# Mutating a minibinder against a cyanobacterial nuclease family protein

A tyrosine on a strand of the target forms, with nearby tryptophans, an aromatic surface that receives the first residues of a 92-residue minibinder. The target is a PD-(D/E)XK nuclease family protein from Cyanophyceae. All structures and binding effects here are computed, so experiments could tell a different story.

Target sequence: MQHAKPYWDSIEPVLQDIHEVRLVEGSVFHYDLSYAGRVDCVASYKGIPCVCDWKTADKPKGSVERLRDSPLQLAAYMGAVNQFYQEYGIHLRHALLVVAVPEMPAEVFWFEPDNMMIYWQQWERRVGEFWQRRGTMTPSSI

Starting binder: GVYFLSPKEKKGTKELNKLKKEIYSAWKDELKKHSKKFDDEDEDIAVERFLKRYAGKIREIQKMVSDEYIEAFLNLASGLLKSKLREFRRSR

Binder V2 and F4 both lie against that tyrosine, target Y35, while binder Y3 and L5 make backbone hydrogen bonds with target A36 and S34. The binder's first and fourth helices cover target F29, Y31, F84, Y85 and Y88. Each trial mutates the parent, meaning the best design so far, and its mutations are carried forward only if the variant becomes the new parent.

## Y24F+A72L

What happens when Y24F+A72L removes a hydroxyl from the first helix and enlarges an alanine in the fourth?

The variant is a poorer predicted binder. In the parent, Y24 rests on target Y88, and A72 on target S27 and F29. Leucine may crowd that strand, but the variant cannot be placed reliably, so its contacts are unknown.

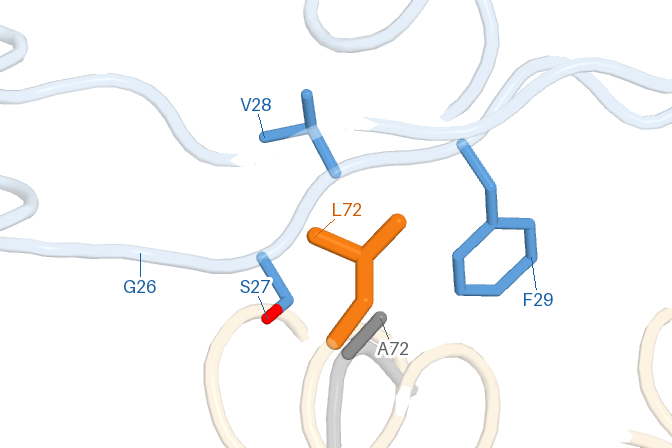
A72L, overlaid on the parent's pose near target S27 and F29, with the old side chain gray, the new one orange and target residues blue. The close-ups each come from a single predicted structure, whose polar contacts are dashed; a bond that most other predictions lack is treated as absent in the text.

## V2I+K21S+A72L

How does the same leucine fare within V2I+K21S+A72L?

This set is predicted to be deleterious. Binder V2 normally occupies a pocket lined by target Y35, Q73, A76, Y77 and W123, whereas K21 only grazes target E87 and Y88. No dependable pose emerges. The recurrence of A72L makes it a suspect, though it is never tested alone.

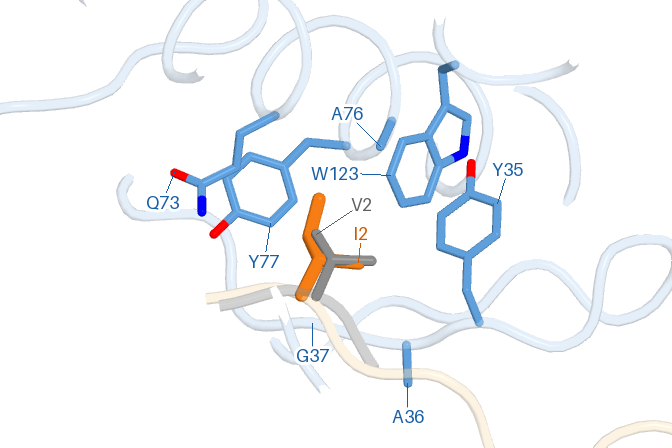
V2I among target Y35, A76, Y77 and W123.

## F4W+A72V+F73E

What comes of a larger ring, a branched side chain and an acid in F4W+A72V+F73E?

The result is a predicted loss. W4 keeps the phenylalanine's partners, target Y35, W123, V127, F130 and W131. V72 touches target G26 and S27 but leaves F29, and E73 puts a charge against F29, probably a poor substitute for ring contact. The binder shifts, and its L80 parts from target Y88.

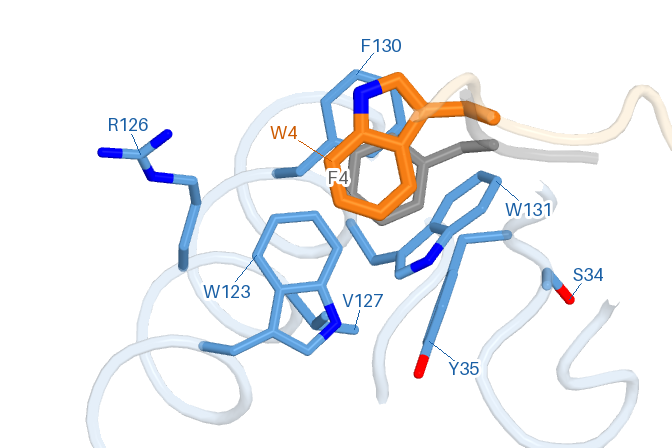
F4W beside target Y35, W123, F130 and W131.

## K20A+L76F+A77E

Does K20A+L76F+A77E, spanning both contact helices, make a difference?

It is predicted to be neutral, and the parent stays. In a shifted pose, F76 meets target R22, L23 and Y85, where leucine met V28, F84 and Y85. Binder K20's hydrogen bond to the target F84 backbone disappears, while E77 and the A20 backbone bond to target Y88. These exchanges may roughly cancel.

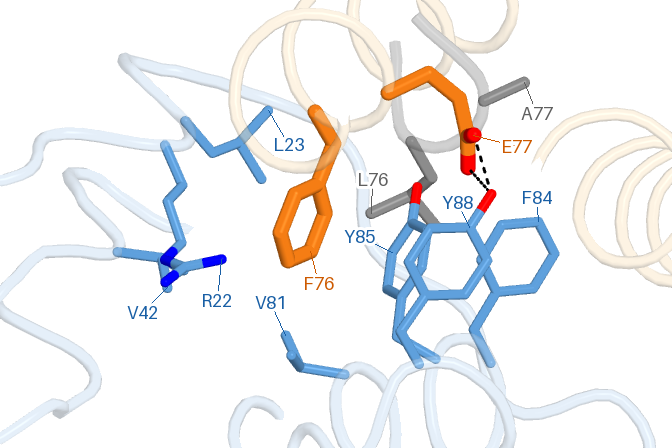
L76F+A77E with target R22, L23, F84, Y85 and Y88.

## K10L+E68Y+A72H

What if K10L+E68Y+A72H replaces two charged residues and an alanine?

A large predicted loss follows. The parent's K10 lies along target S34 and W131, and E68 and A72 sit by target S27. New rings may overfill the space beside that strand, but the variant's placement is too uncertain to tell.

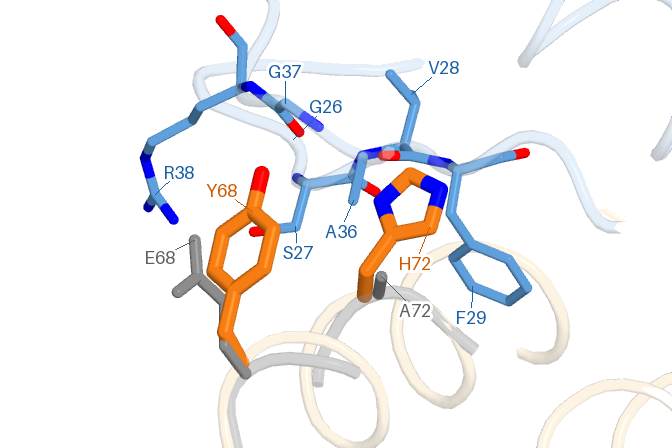
E68Y+A72H, overlaid on the parent's pose near target S27, F29 and R38.

## L5Y+N17F+Y24M

How does the binder respond to L5Y+N17F+Y24M, in its first helix and the preceding loop?

It becomes a poorer predicted binder. Y5 keeps the backbone pairing with target S34, reaches target F29 and A36, and bonds to the Y35 backbone. F17 stays on target Y31, but M24 gives up the tyrosine's contact with target Y88. Added contacts evidently need not improve a design.

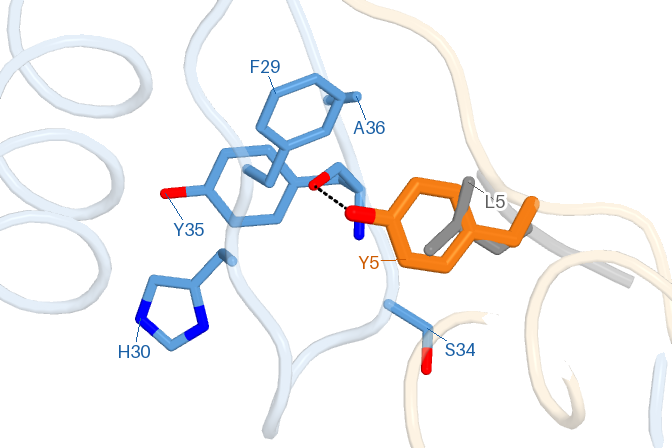
L5Y alongside target F29, S34, Y35 and A36.

## P7D+L76Y

What does P7D+L76Y do, with an acid in the first helix and a tyrosine in the fourth?

It is predicted to be beneficial, and the variant becomes the parent. Y76 retains the leucine's contacts with target F84 and Y85, adds E87 and Y88, and hydrogen bonds to E87. Its backbone bond moves from target Y85 to Y88, and binder K20 now forms a salt bridge with target E87.

Tyrosine plausibly suits this patch by offering a ring to the aromatics and a hydroxyl to the acid. D7, like the proline, makes no lasting contact, although a contribution cannot be excluded.

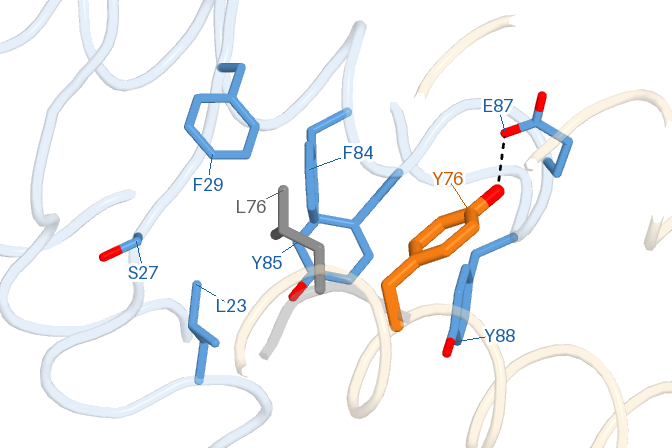
L76Y against target F84, Y85, E87 and Y88.

## Y24K+F73E+L80A

What follows when Y24K+F73E+L80A exchanges rings for charges and shortens a leucine?

The variant is a much poorer predicted binder. K24 turns a contact with target E87 into a salt bridge, and E73 bonds to target Y31. However, A80 loses the leucine's hold on target E87 and Y88, and binder K20 loses its bridge to E87. The new polar links apparently do not compensate.

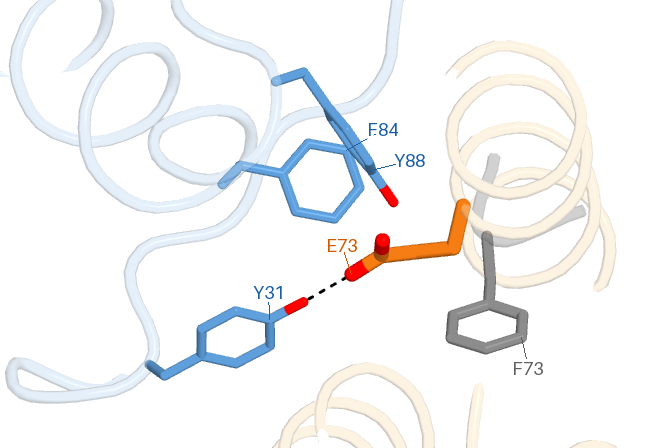
F73E near target Y31 and F84.

## K20L+A72L

How do the paired leucines of K20L+A72L perform?

They are predicted to be strongly deleterious, with no trustworthy pose. Leucine cannot reproduce K20's salt bridge to target E87 or its hydrogen bond to the target F84 backbone. A72L, near target S27, may share the blame.

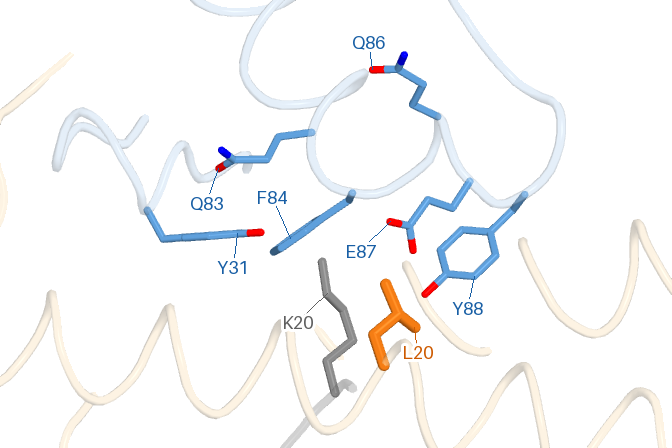
K20L near target Y31, F84 and E87.

## V2M+F73L+G79E

Where does V2M+F73L+G79E leave the design?

It brings a predicted loss. M2 keeps the valine's pocket contacts and extends to target A36 and G37. L73 loses a faint contact with target F84, while E79, like the glycine, only brushes target Y88. Binder Y76 also leaves target F84, but no single cause stands out.

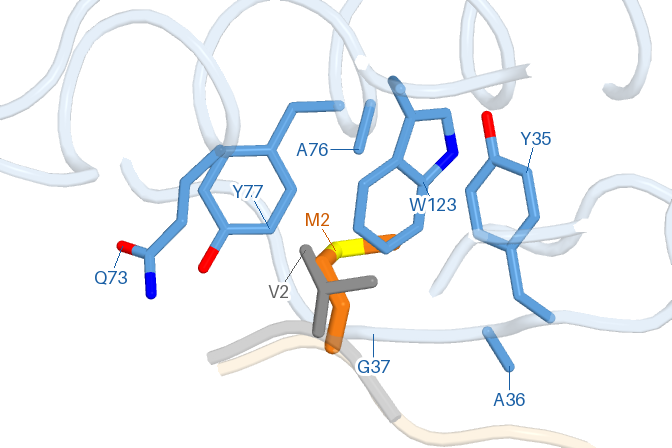
V2M among target Y35, A36, G37, Y77 and W123.

## F4V+K20H+Y24R

What is the effect of F4V+K20H+Y24R, in the strand and first helix?

The predicted loss is large, and the variant finds no convincing position. Valine is probably too short to span target Y35, W123, V127, F130 and W131 as F4 does. Histidine, being shorter and mostly uncharged, is also unlikely to preserve K20's bridge to target E87.

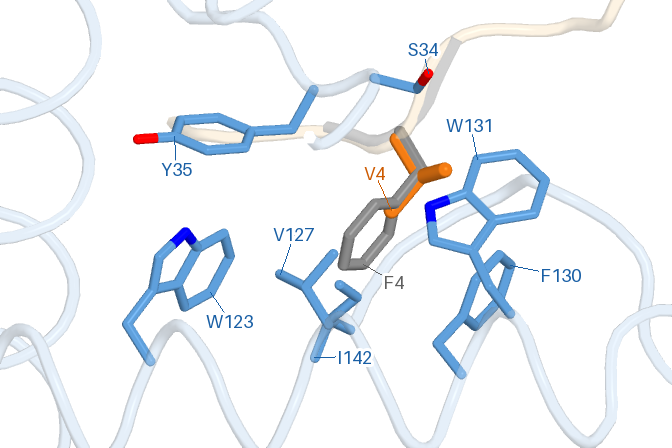
F4V with target Y35, W123, V127, F130 and W131.

## F4M+K10R+T13V

And what of F4M+K10R+T13V, in those same segments?

This variant is a better predicted binder and takes over as parent. Flexible, nonpolar M4 covers target Y35, V127, F130 and W131, though here it misses W123. R10 stays on target S34 and W131, and V13 on target F29 and Y31. Binder D7 gains a salt bridge to target R134.

Arginine may lie well against tryptophan, and valine may suit aromatic neighbours better than threonine does, but the trial cannot divide the credit.

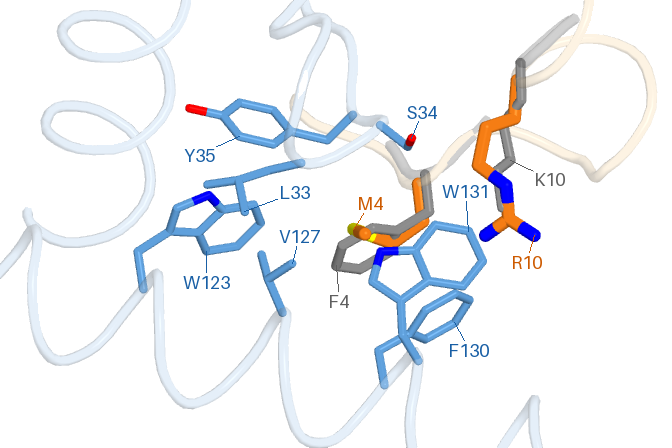
F4M+K10R beside target S34, Y35, F130 and W131.

## K20Y+Y24K+K84H

Does it matter if K20Y+Y24K+K84H swaps a lysine and a tyrosine and adds a histidine?

Yes, it is predicted to be strongly deleterious. Y20 rests on target F84 instead of Y31 and E87, K24 takes over the bridge to E87, and H84 loses a marginal contact there. Binder Y76 also loses its hydrogen bond to target E87, suggesting that the arrangement around this acid matters beyond simple charge pairing.

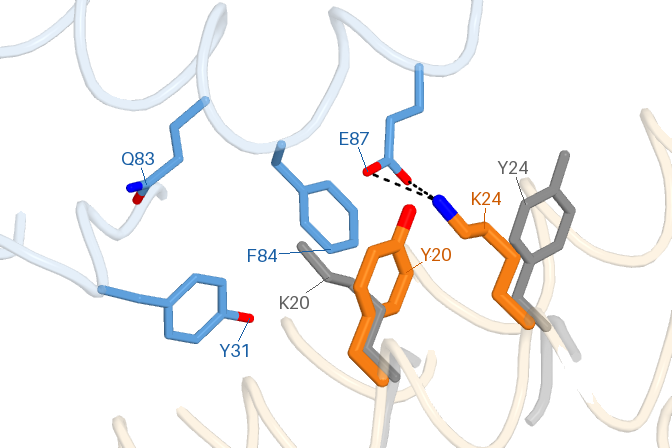
K20Y+Y24K with target Y31, F84 and E87.

## V2L+K20W+L80M

How does the hydrophobic set V2L+K20W+L80M turn out?

It gives a far poorer predicted binder whose pose is unresolved. The mutations touch V2 in the target Y35 pocket, K20 at target E87, and L80 on target E87 and Y88. Tryptophan cannot form a salt bridge, which is one possible cause.

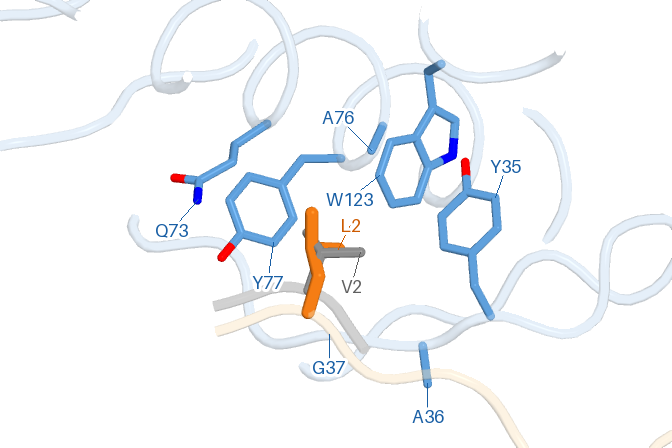
V2L among target Y35, A76, Y77 and W123.

## Y69L+F73Y+S83W

What happens when Y69L+F73Y+S83W redistributes rings along the fourth helix?

The outcome is a large predicted gain, and all three mutations pass into the parent. W83 reaches target Y88, where serine had no stable contact. L69 keeps target F29 while releasing A36, and Y73 only skims target F29, Y31 and F84. Elsewhere, binder K14 bonds to the target D32 backbone and binder L16 meets target Y31.

The broad tryptophan ring on Y88 is an appealing explanation, but better seating of the first helix could also contribute.

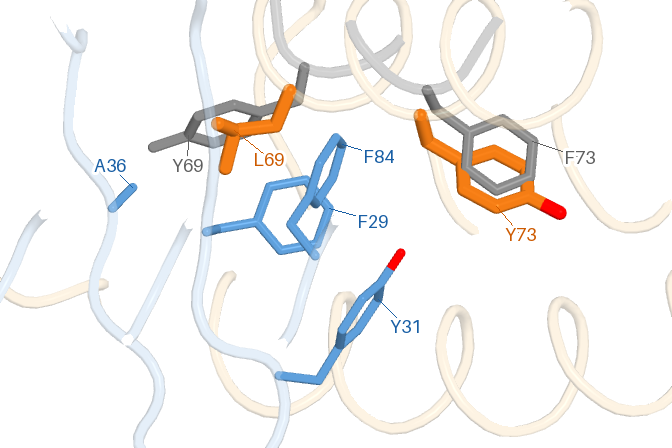
Y69L+F73Y near target F29, Y31, A36 and F84.

## N17Q+L69V+Y76F

What do the chemically similar replacements in N17Q+L69V+Y76F yield?

They yield a large predicted loss. Q17 and V69 keep their respective partners, target Y31 and F29. F76 remains on target F84 and Y85 but loses the hydrogen bond to E87 and the links to Y88. This points to the tyrosine hydroxyl, although binder K14 and L16 also lose their new contacts.

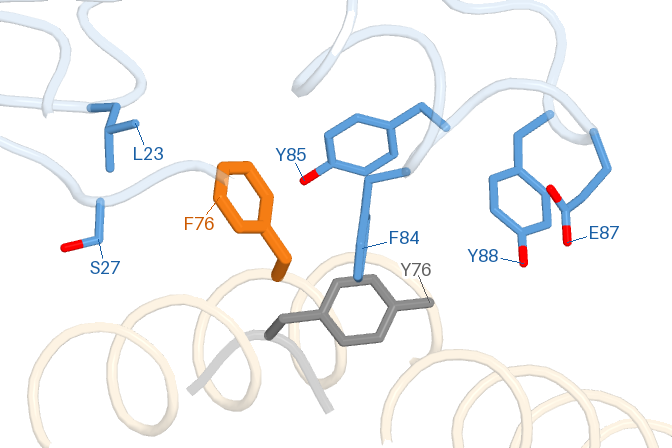
Y76F with target L23, F84, Y85, E87 and Y88.

## V2T+Y73F+Y76L

What if V2T+Y73F+Y76L puts a hydroxyl in the strand and restores two starting residues?

The combination is predicted to be highly deleterious. T2 hydrogen bonds to target Q73 but leaves target Y35 and A76. F73 settles onto target F29 and F84, while L76 gives up the bonds to target E87 and Y88. Both a polar group in a largely nonpolar pocket and the removal of Y76 could be costly.

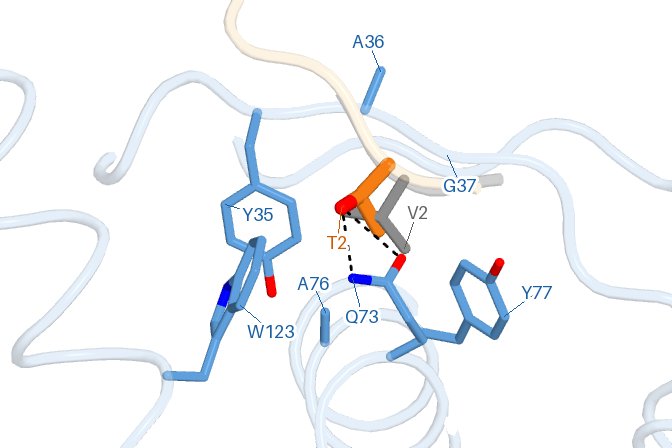
V2T among target Y35, Q73, Y77 and W123.

## Y3A+L69K

How does Y3A+L69K, trimming a ring and adding a charge, compare with the parent?

It is a poorer predicted binder. A3 preserves the backbone pairing with target A36 but loses the tyrosine's packing there. K69 still touches target F29, a nonpolar ring that may prefer leucine.

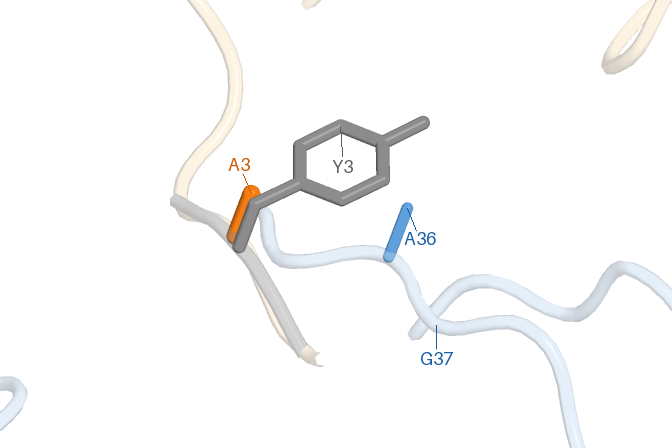
Y3A beside target A36 and G37.

## M4V+R10W+K14M

What results from M4V+R10W+K14M, near the binder's amino terminus?

A predicted loss results. V4 reaches target F130 and W131 but no longer Y35, W123 or V127. W10 keeps the arginine's partners and adds a hydrogen bond to target S34, while M14 loses the bond to target D32. As before, valine seems too short for position 4.

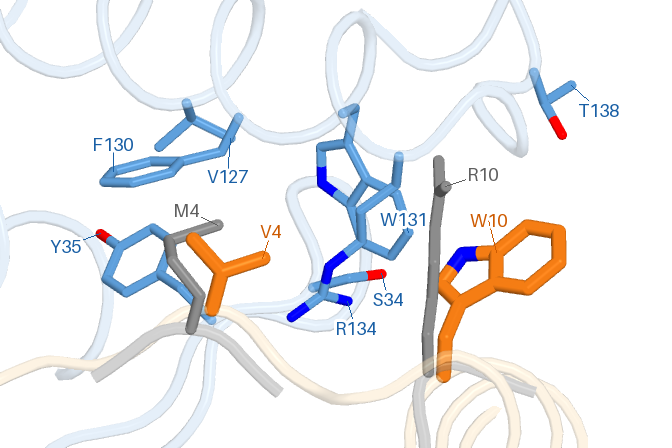
M4V+R10W with target S34, Y35, F130 and W131.

## The resulting design

The best design carries P7D+L76Y, F4M+K10R+T13V and Y69L+F73Y+S83W. It is a far better predicted binder than the start, with a confidently modelled interface.

Final sequence: GVYMLSDKERKGVKELNKLKKEIYSAWKDELKKHSKKFDDEDEDIAVERFLKRYAGKIREIQKMVSDELIEAYLNYASGLLKWKLREFRRSR

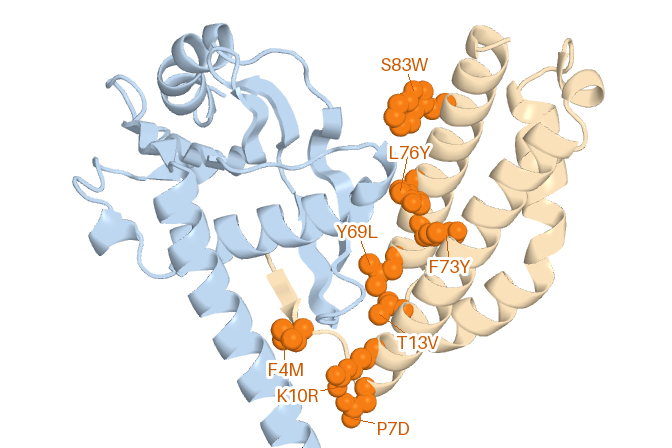
The final complex, with the target pale blue, the binder pale orange and side chains that differ from the start as orange spheres.

## What does this target want from a binder?

Because mutations always come in groups, preferences at single positions are inferences. Around target Y35, the predictions favor backbone pairing with target S34 and A36, a compact valine at binder position 2, tyrosine at 3, and a long nonpolar side chain such as methionine at 4. Nearby, binder R10 lies on target W131 and binder D7 pairs with target R134.

Around target E87 and Y88, they favor binder Y76 for its ring and hydroxyl, K20 for its salt bridge, and L80 and W83 for nonpolar bulk. Over target F29 and Y31, they favor aliphatic side chains such as binder V13, L16 and L69.

The predictions disfavor sets that enlarge binder A72, replace V2, shorten position 4 to valine or put glutamate at 73. Once the contacts around target E87 are established, every set that replaces binder K20, Y76 or L80 brings a large predicted loss.